# Fitting a helical minibinder to GemA

The site on regulatory protein GemA from Rhodobacterales poses a problem of mixed chemistry. Aromatic and aliphatic side chains lie among acids, histidines and small polar groups, mostly on helices. A binder has to cover the greasy parts while leaving the polar ones with water or a suitable partner.

Target sequence: MTANLKRQIFAQCRELGMDNDARQEMQLQVTGKSSLTDMGQADLLRVVSHLKEAGASTRPGGKKKHPRAKHGGVRFIHVLWSLLGSRGELKDPTRAGLNKFIRSRFGDTWGAEVADVDMLIEHEQISDVINALTDWCWRAGIELEQ

Starting 68-residue minibinder: MEREMRRRFERVMARSRAPRPARALARRLFEGFLDRVRVLARRGESDAALRARFARRLRIIRLFLRSQ

Folding the sequences together gives this model.
């Protein structure tokens, strides 16, 4: 039982692009314990639930496909990024490019590094990104149709 | 002008069927825009230009709400 949960946690972290240091810090914040070997089943389930809220898959072993963001505002961010990319405005129109843009533009402002856009849950952060991308669309002359 | 903008925003919100979290984010986008209007007005941007910016912001808000 617990071995399966530990495998799931590793797979979810890989899917979200978290390295071992980021995983251990997350585990400390969620459970008060940095090591999986110190965790009981309740602790492990809490970590799994946290990772699912951050957008990780529910399947053990993870798949190539990145999970769709659950927050509607984050889904809209992806739409805006895709639109900018399709109009030739972006040097790197991939997810990695979006994450790099967010870290470069907002890292100092927020005082924290965000590993992946799909982990955003604060409306203030999500609105900051939406505002920046829509301003970019406007500067580029991109019409946002109804 | 600010009162008129709020009235039009609230009409968009009243017509929307989007869930509560999306509506809360839409309101944050609107309030952030009002802060920007105040800055631009102090810098001398005309009422006509501010209304044009608002029309575009409201379009973005409608698009977001419909996508939800």
């Amino acid at each position: 039982m617990t071995a399966n949960l530990k495998r799931q946690i590793f797979a979810q972290c890989r899917e979200l692009g978290m390295d071992n240091d980021a995983r251990q810090e997350m585990q400390l914040q969620v459970t008060g314990k940095s090591s999986l070997t110190d965790m009981g089943q309740a602790d492990l389930l809490r970590v799994v639930s946290h990772l699912k809220e951050a957008g990780a898959s529910t399947r053990p072993g993870g798949k190539k496909k990145h999970p769709r963001a659950k927050h509607g505002g984050v889904r809209f961010i992806h739409v805006l990024w895709s639109l900018l990319g399709s109009r030739g405005e972006l040097k790197d129109p991939t997810r990695a490019g979006l994450n790099k843009f967010i870290r470069s533009r907002f890292g100092d402002t927020w005082g924290a590094e965000v590993a992946d856009v799909d982990m955003l849950i604060e409306h203030e952060q999500i609105s900051d990104v939406i505002n920046a991308l829509t301003d970019w669309c406007w500067r580029a002359g991109i019409e946002l149709e109804q | 002008m600010e009162r008129e903008m709020r009235r039009r925003f609230e009409r968009v919100m009243a017509r929307s069927r989007a869930p509560r979290p999306a509506r809360a984010l839409a309101r944050r986008l609107f309030e952030g825009f009002l802060d920007r209007v105040r800055v631009l007005a102090r810098r001398g941007e005309s009422d006509a230009a501010l209304r044009a910016r608002f029309a575009r912001r409201l379009r973005i808000i409608r698009l977001f709400l419909r996508s939800q």

All structures here are computed, and each change in binding reflects a model's rating of the predicted interface, with nothing measured. Every mutant is made from the best design so far and compared with it.

## The edge of helix 2 and the far end of helix 3

The first mutant changes binder Arg23 to Gln, at a helix 2 position with no consistent target contact. In the model, the interface after this edit is plausibly as stable as before. Gln23 finds no partner either, although binder Arg66 picks up a hydrogen bond to the backbone of target Gln146. The charge at 23 appears dispensable, and the starting design stays.

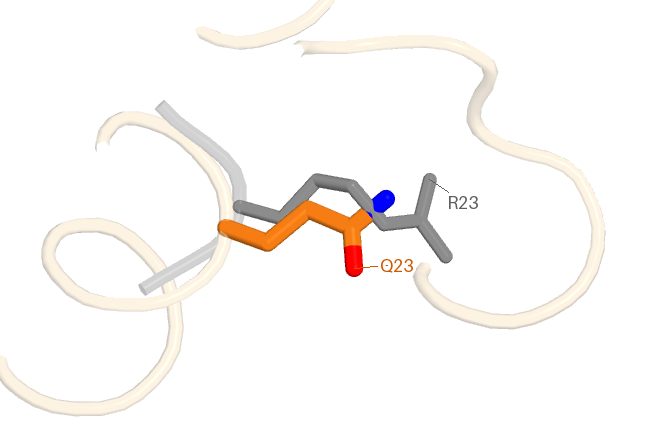
Arg23 to Gln, with no target residue near enough to draw; close-ups show the old side chain in gray, the new one in orange and target residues in blue. These views use one predicted model apiece and draw its polar contacts as dashes; the text counts only contacts that most of the models share.

Next come two helix 3 edits, Arg59 to Lys and Phe64 to Ala. The arginine forms a salt bridge with target Glu143 and rests against Gln146, while the phenylalanine lies on target Gly73 and Phe76. The predicted verdict is destabilizing for binding. The model cannot place this mutant reliably, so there are no new contacts to read. Lysine keeps the charge whereas alanine removes a whole ring, which makes me suspect lost packing at 64, but the edits are not separated.

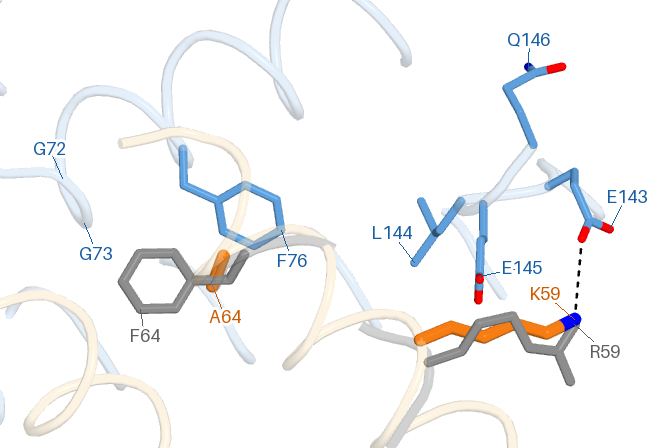
Arg59 to Lys and Phe64 to Ala, shown with target Gly72, Gly73, Phe76, Glu143, Leu144 and Gln146.

Another mutant combines Ile60 to Thr with Gln68 to Leu. Binder Ile60, on helix 3, sits against target Phe76, Thr134 and Leu144. The terminal Gln68 touches target Gly72 and hydrogen bonds to its backbone. With these edits, the modelled association seems to deteriorate, and again no trustworthy pose emerges. Threonine brings a hydroxyl to a largely nonpolar patch, and leucine's side chain cannot hydrogen bond, so either could be responsible. Neither pair of edits is kept.

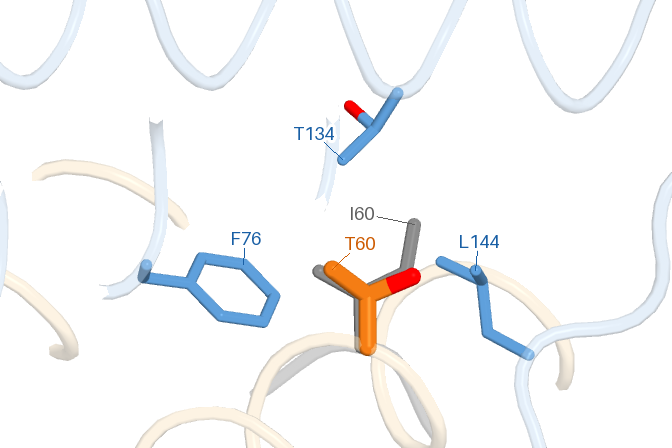
Ile60 to Thr, shown with target Phe76, Thr134 and Leu144.

## Helix 3 beside target Asn131 and Asp135

This mutant carries Ala49 to Glu and Arg57 to Lys, both on helix 3. Ala49 has no regular target contact, while Arg57 hydrogen bonds to target Asn131 and forms a salt bridge with Asp135. I'd call the pair a predicted winner for binding, by a large margin. Lys57 keeps the hydrogen bond but loses the salt bridge, and Glu49 makes no lasting contact, so the contacts do not explain the gain. An acid might help this arginine-rich helix internally, but that is a guess, and neither edit can take the credit alone. Both are carried forward.

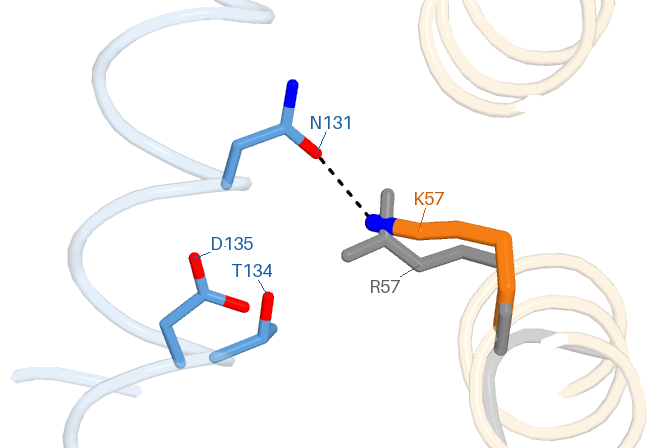
Arg57 to Lys, shown with target Asn131, Thr134 and Asp135.

## The two ends of the interface

Early in helix 2, binder Pro21 only grazes target His123, and the edit is Pro21 to Leu. By the prediction, this seems to help binding. Leu21 lies against both His71 and His123 of the target. The longer reach may matter, as may trading proline's constrained backbone for an ordinary helix-forming residue. Leu21 joins the best design so far.

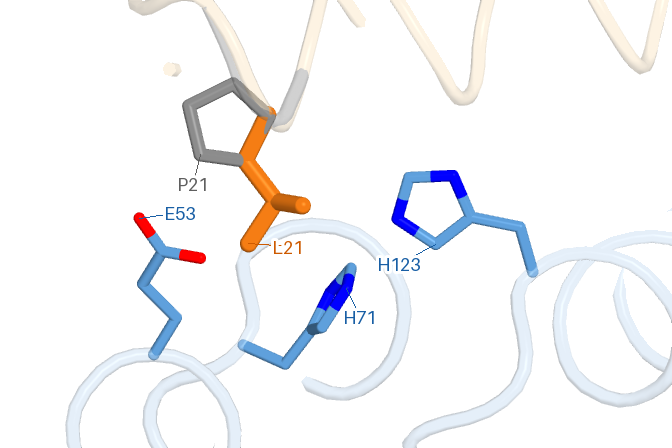
Pro21 to Leu, with the old binder laid onto the new pose, near target Glu53, His71 and His123.

At the opposite end, the edit is Arg62 to Met, on helix 3, where the arginine by now just brushes target Gln146. Against the best design so far, it likely ties on predicted binding. Met62 holds no contact with the target, and so marginal an interaction probably leaves little to lose. Arg62 stays.

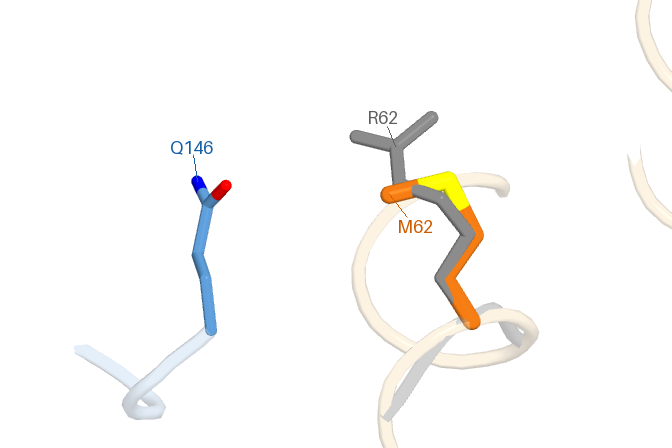
Arg62 to Met, shown with target Gln146.

## Helix 2 against target His123 and Glu124

Leu21 to Gln puts a polar side chain where the binder's leucine meets target His71 and His123. The computed interface is plausibly as stable as before. Gln21 keeps only the His71 contact. This suggests that the earlier gain depends less on greasiness than on reaching His71 or replacing proline. Leu21 is retained.

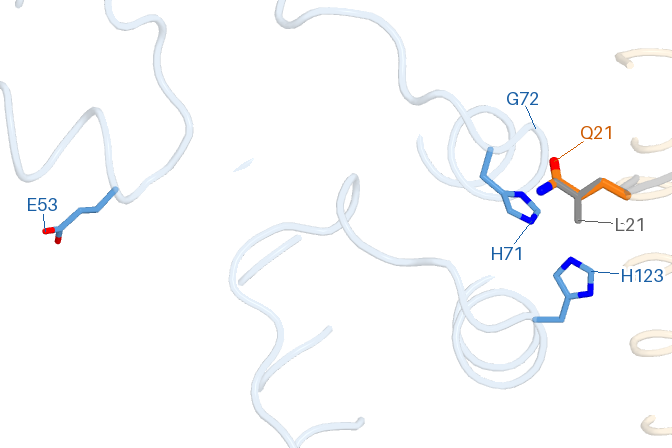
Leu21 to Gln, shown with target Glu53, His71, Gly72 and His123.

Two turns along, Arg28 to Glu reverses a charge. Binder Arg28 lies on target His123 and Glu124 and forms a salt bridge with the latter. The model's verdict is destabilizing for binding. Glu28 still touches Glu124, which now puts two negative charges close together. Repulsion in place of attraction is the likely reason, and the edit is dropped.

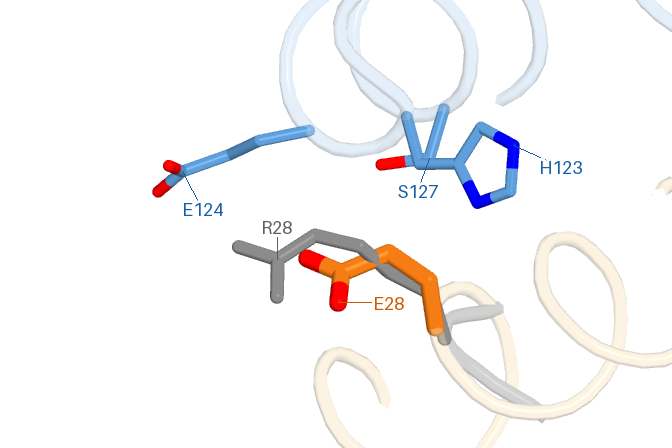
Arg28 to Glu, shown with target His123, Glu124 and Ser127.

The following mutant pairs Leu21 to Met with Ala24 to Val. The leucine contacts both target histidines, and the alanine only skims His123. With these edits, the predicted association seems to deteriorate. Val24 now presses on His123, while Met21 makes only faint contact with either histidine. Valine branches close to the backbone and is a poorer helix former than alanine, so it may disturb the local fit, though methionine could also be at fault. Neither is adopted.

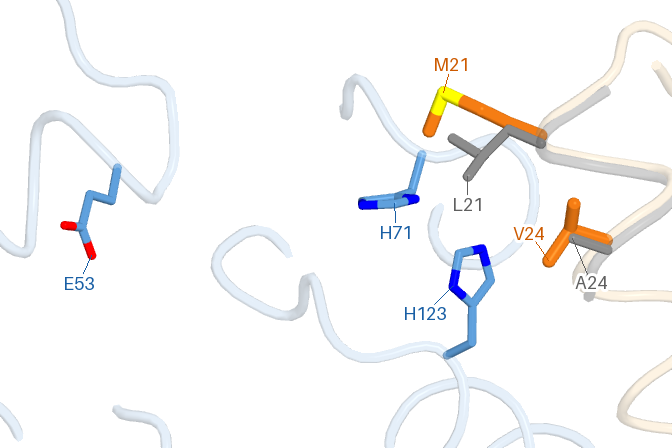
Leu21 to Met and Ala24 to Val, shown with target Glu53, His71 and His123.

## Helix 3 across target Trp138 and Phe76

Arg56 to Lys keeps the charge of a helix 3 residue that rests on target Trp138. I'd call it a loser for predicted binding, and by a wide margin. Lys56 still touches Trp138, so the contacts alone do not account for this. One possibility is shape: arginine's flat guanidinium group can stack on an indole ring, whereas lysine ends in a compact ammonium group. The edit is discarded.

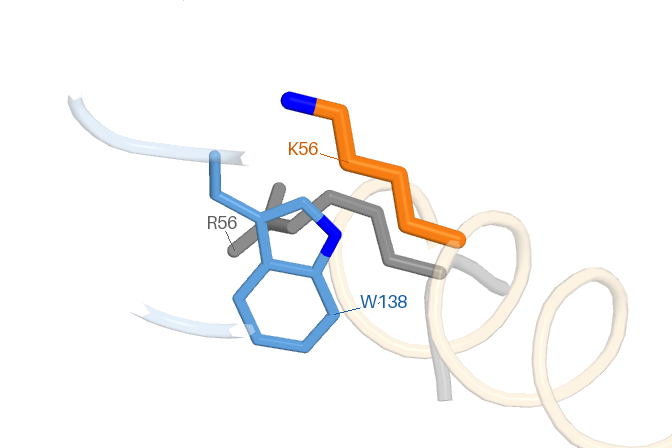
Arg56 to Lys, shown with target Trp138.

Phe64 to Trp enlarges the binder ring that, in the best design so far, covers target Gly72, Gly73 and Phe76. In the model, this seems to hurt binding severely, and the mutant has no dependable pose. Glycines let a ring come right up to the target backbone, which cannot easily move aside, so the larger indole may simply not fit. Phe64 stays.

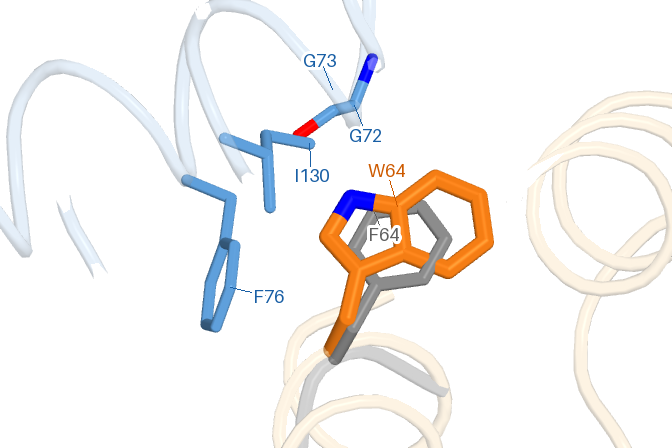
Phe64 to Trp, with the mutant laid onto the earlier design's pose, near target Gly72, Gly73, Phe76 and Ile130.

Arg56 to Phe puts an uncharged ring in place of the arginine on target Trp138. Against the best design so far, it likely wins on predicted binding, and by a lot. Phe56 contacts target Thr134, Cys137, Trp138 and Leu144. Elsewhere, binder Arg36 regains a salt bridge with target Asp135, Arg53 settles back onto Trp138, and Arg59 meets Leu144.

I read this as a mostly nonpolar hollow that suits a flat side chain. That would fit all three residues tried, since lysine has no flat face, arginine has a charged one, and phenylalanine has one that is cheap to bury. Phe56 is carried forward.

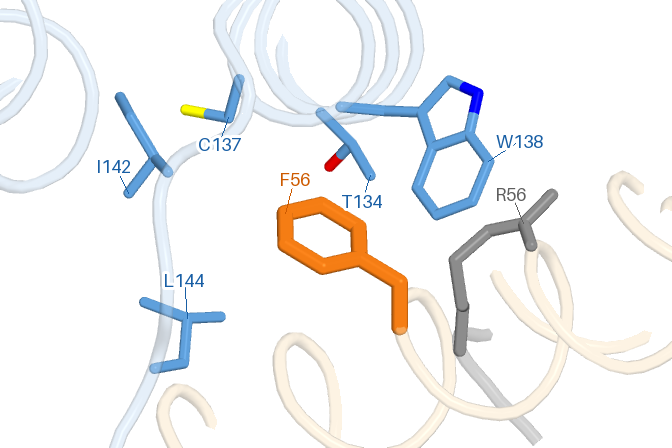
Arg56 to Phe, shown with target Thr134, Cys137, Trp138, Ile142 and Leu144.

## Contacts on both helices

One mutant combines Arg28 to Asn with Phe64 to Leu. Binder Arg28 now lies along target His123, Glu124 and Ser127, and Phe64 covers Gly73 and Phe76. The modelled interface after these edits is plausibly less stable. Asn28 hydrogen bonds to Ser127 but no longer reaches the other two residues, and Leu64 keeps only Phe76. Binder Leu25 gains a contact with target Ile130, evidently without making up the difference. Both new side chains cover less of the target, so either may contribute, and neither is kept.

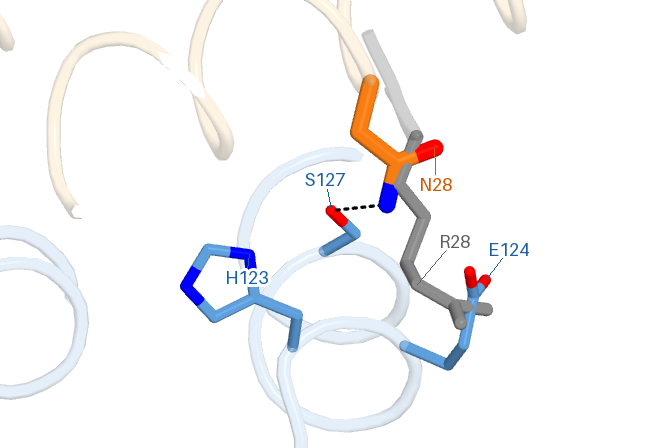
Arg28 to Asn, shown with target His123, Glu124 and Ser127.

Leu25 to Lys comes together with Phe56 to Leu. Binder Leu25, on helix 2, nestles against target His123, Ile126 and Ser127, while Phe56 occupies the hollow beside Trp138. The computed verdict is strongly destabilizing for binding, and the model settles on no convincing pose. Lysine would bring a charge into a packed spot, and leucine would give up the flat ring at 56. Either could be costly, and both edits are dropped.

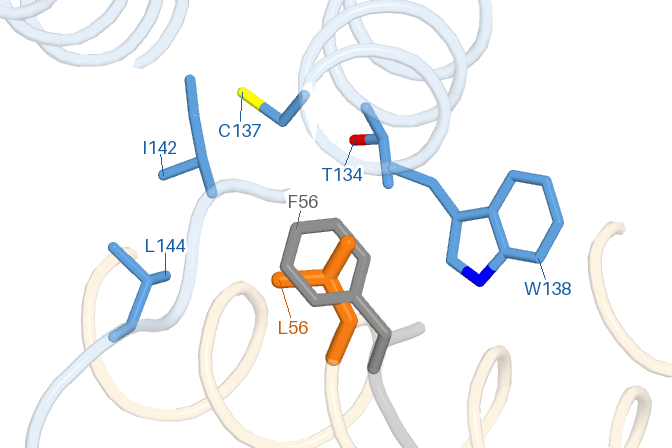
Phe56 to Leu, shown with target Thr134, Cys137, Trp138, Ile142 and Leu144.

## Helix 3 around target Trp138 and Leu144

Ala52 to Met lengthens a binder side chain that already touches target Trp138. With this edit, the predicted association seems to hold. Met52 touches the same tryptophan and nothing new, so its extra length probably adds little useful packing. Ala52 stays.

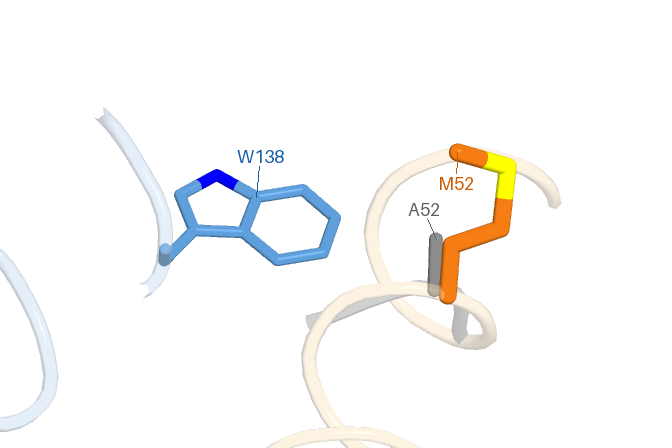
Ala52 to Met, shown with target Trp138.

Arg59 to Met removes the charge from a binder residue lying on target Leu144 and Gln146. I'd call it neutral for predicted binding. Met59 keeps both contacts, which suggests that in this design the length of the side chain matters more than its charged tip. Arg59 is retained.

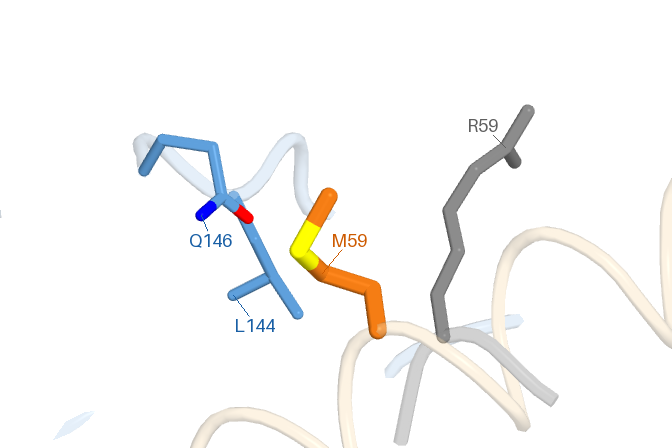
Arg59 to Met, shown with target Leu144 and Gln146.

Arg53 to Lys alters another binder residue that leans on target Trp138. In the model, it seems not to matter for binding. Lys53 keeps the contact, and the edit is not adopted. The same swap is very costly at 56, so position 53 presumably meets the tryptophan in a way that depends less on shape.

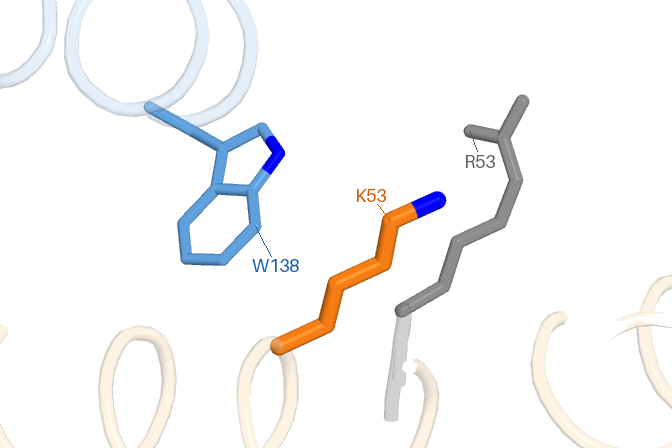
Arg53 to Lys, shown with target Trp138.

## The assembled interface

The best design overall carries Pro21 to Leu, Ala49 to Glu, Arg56 to Phe and Arg57 to Lys. It is predicted to bind far better than the starting design, and its interface is modelled with confidence.

Final sequence: MEREMRRRFERVMARSRAPRLARALARRLFEGFLDRVRVLARRGESDAELRARFAFKLRIIRLFLRSQ

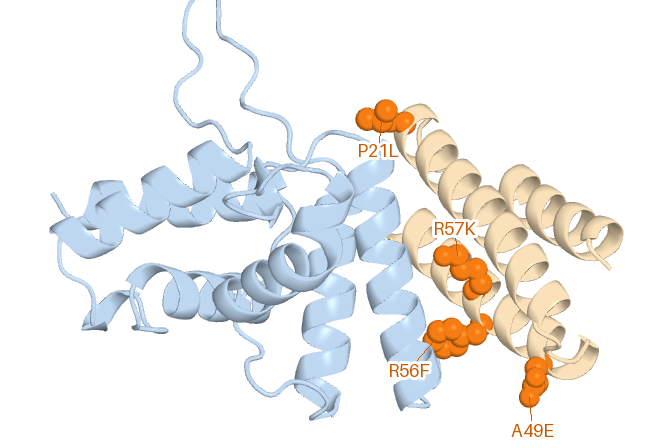
The whole final complex, with the target in pale blue, the binder in pale orange and the side chains that differ from the start as orange spheres.

## What GemA wants from a binder

The predictions favor a nonpolar spine along binder helix 3. The clearest preference is for phenylalanine at 56, against target Thr134, Cys137, Trp138 and Leu144. Binder Ile60, Leu63 and Phe64 continue the spine over target Phe76. Phenylalanine is the best residue tried at 64, although the smaller alternatives appear only alongside other edits.

On helix 2, the favored design lays Leu25 and Leu29 along the target stretch from His123 to Ile130 and keeps a long, positive Arg28 beside target Glu124. Leucine or glutamine is preferred to proline at 21. The polar contacts run from binder Arg36 to target Asp135, Lys57 to Asn131, and Gln68 to the Gly72 backbone. Lys57 is supported only in combination with Glu49, and binder positions 23, 52, 53, 59 and 62 each tolerate the substitution tried there alone.

The predictions argue against an acid at binder position 28, lysine at 56 and tryptophan at 64. With less certainty, because the evidence comes from paired edits, they also discourage a charge at 25, a polar residue at 60 and smaller side chains at 56 or 64.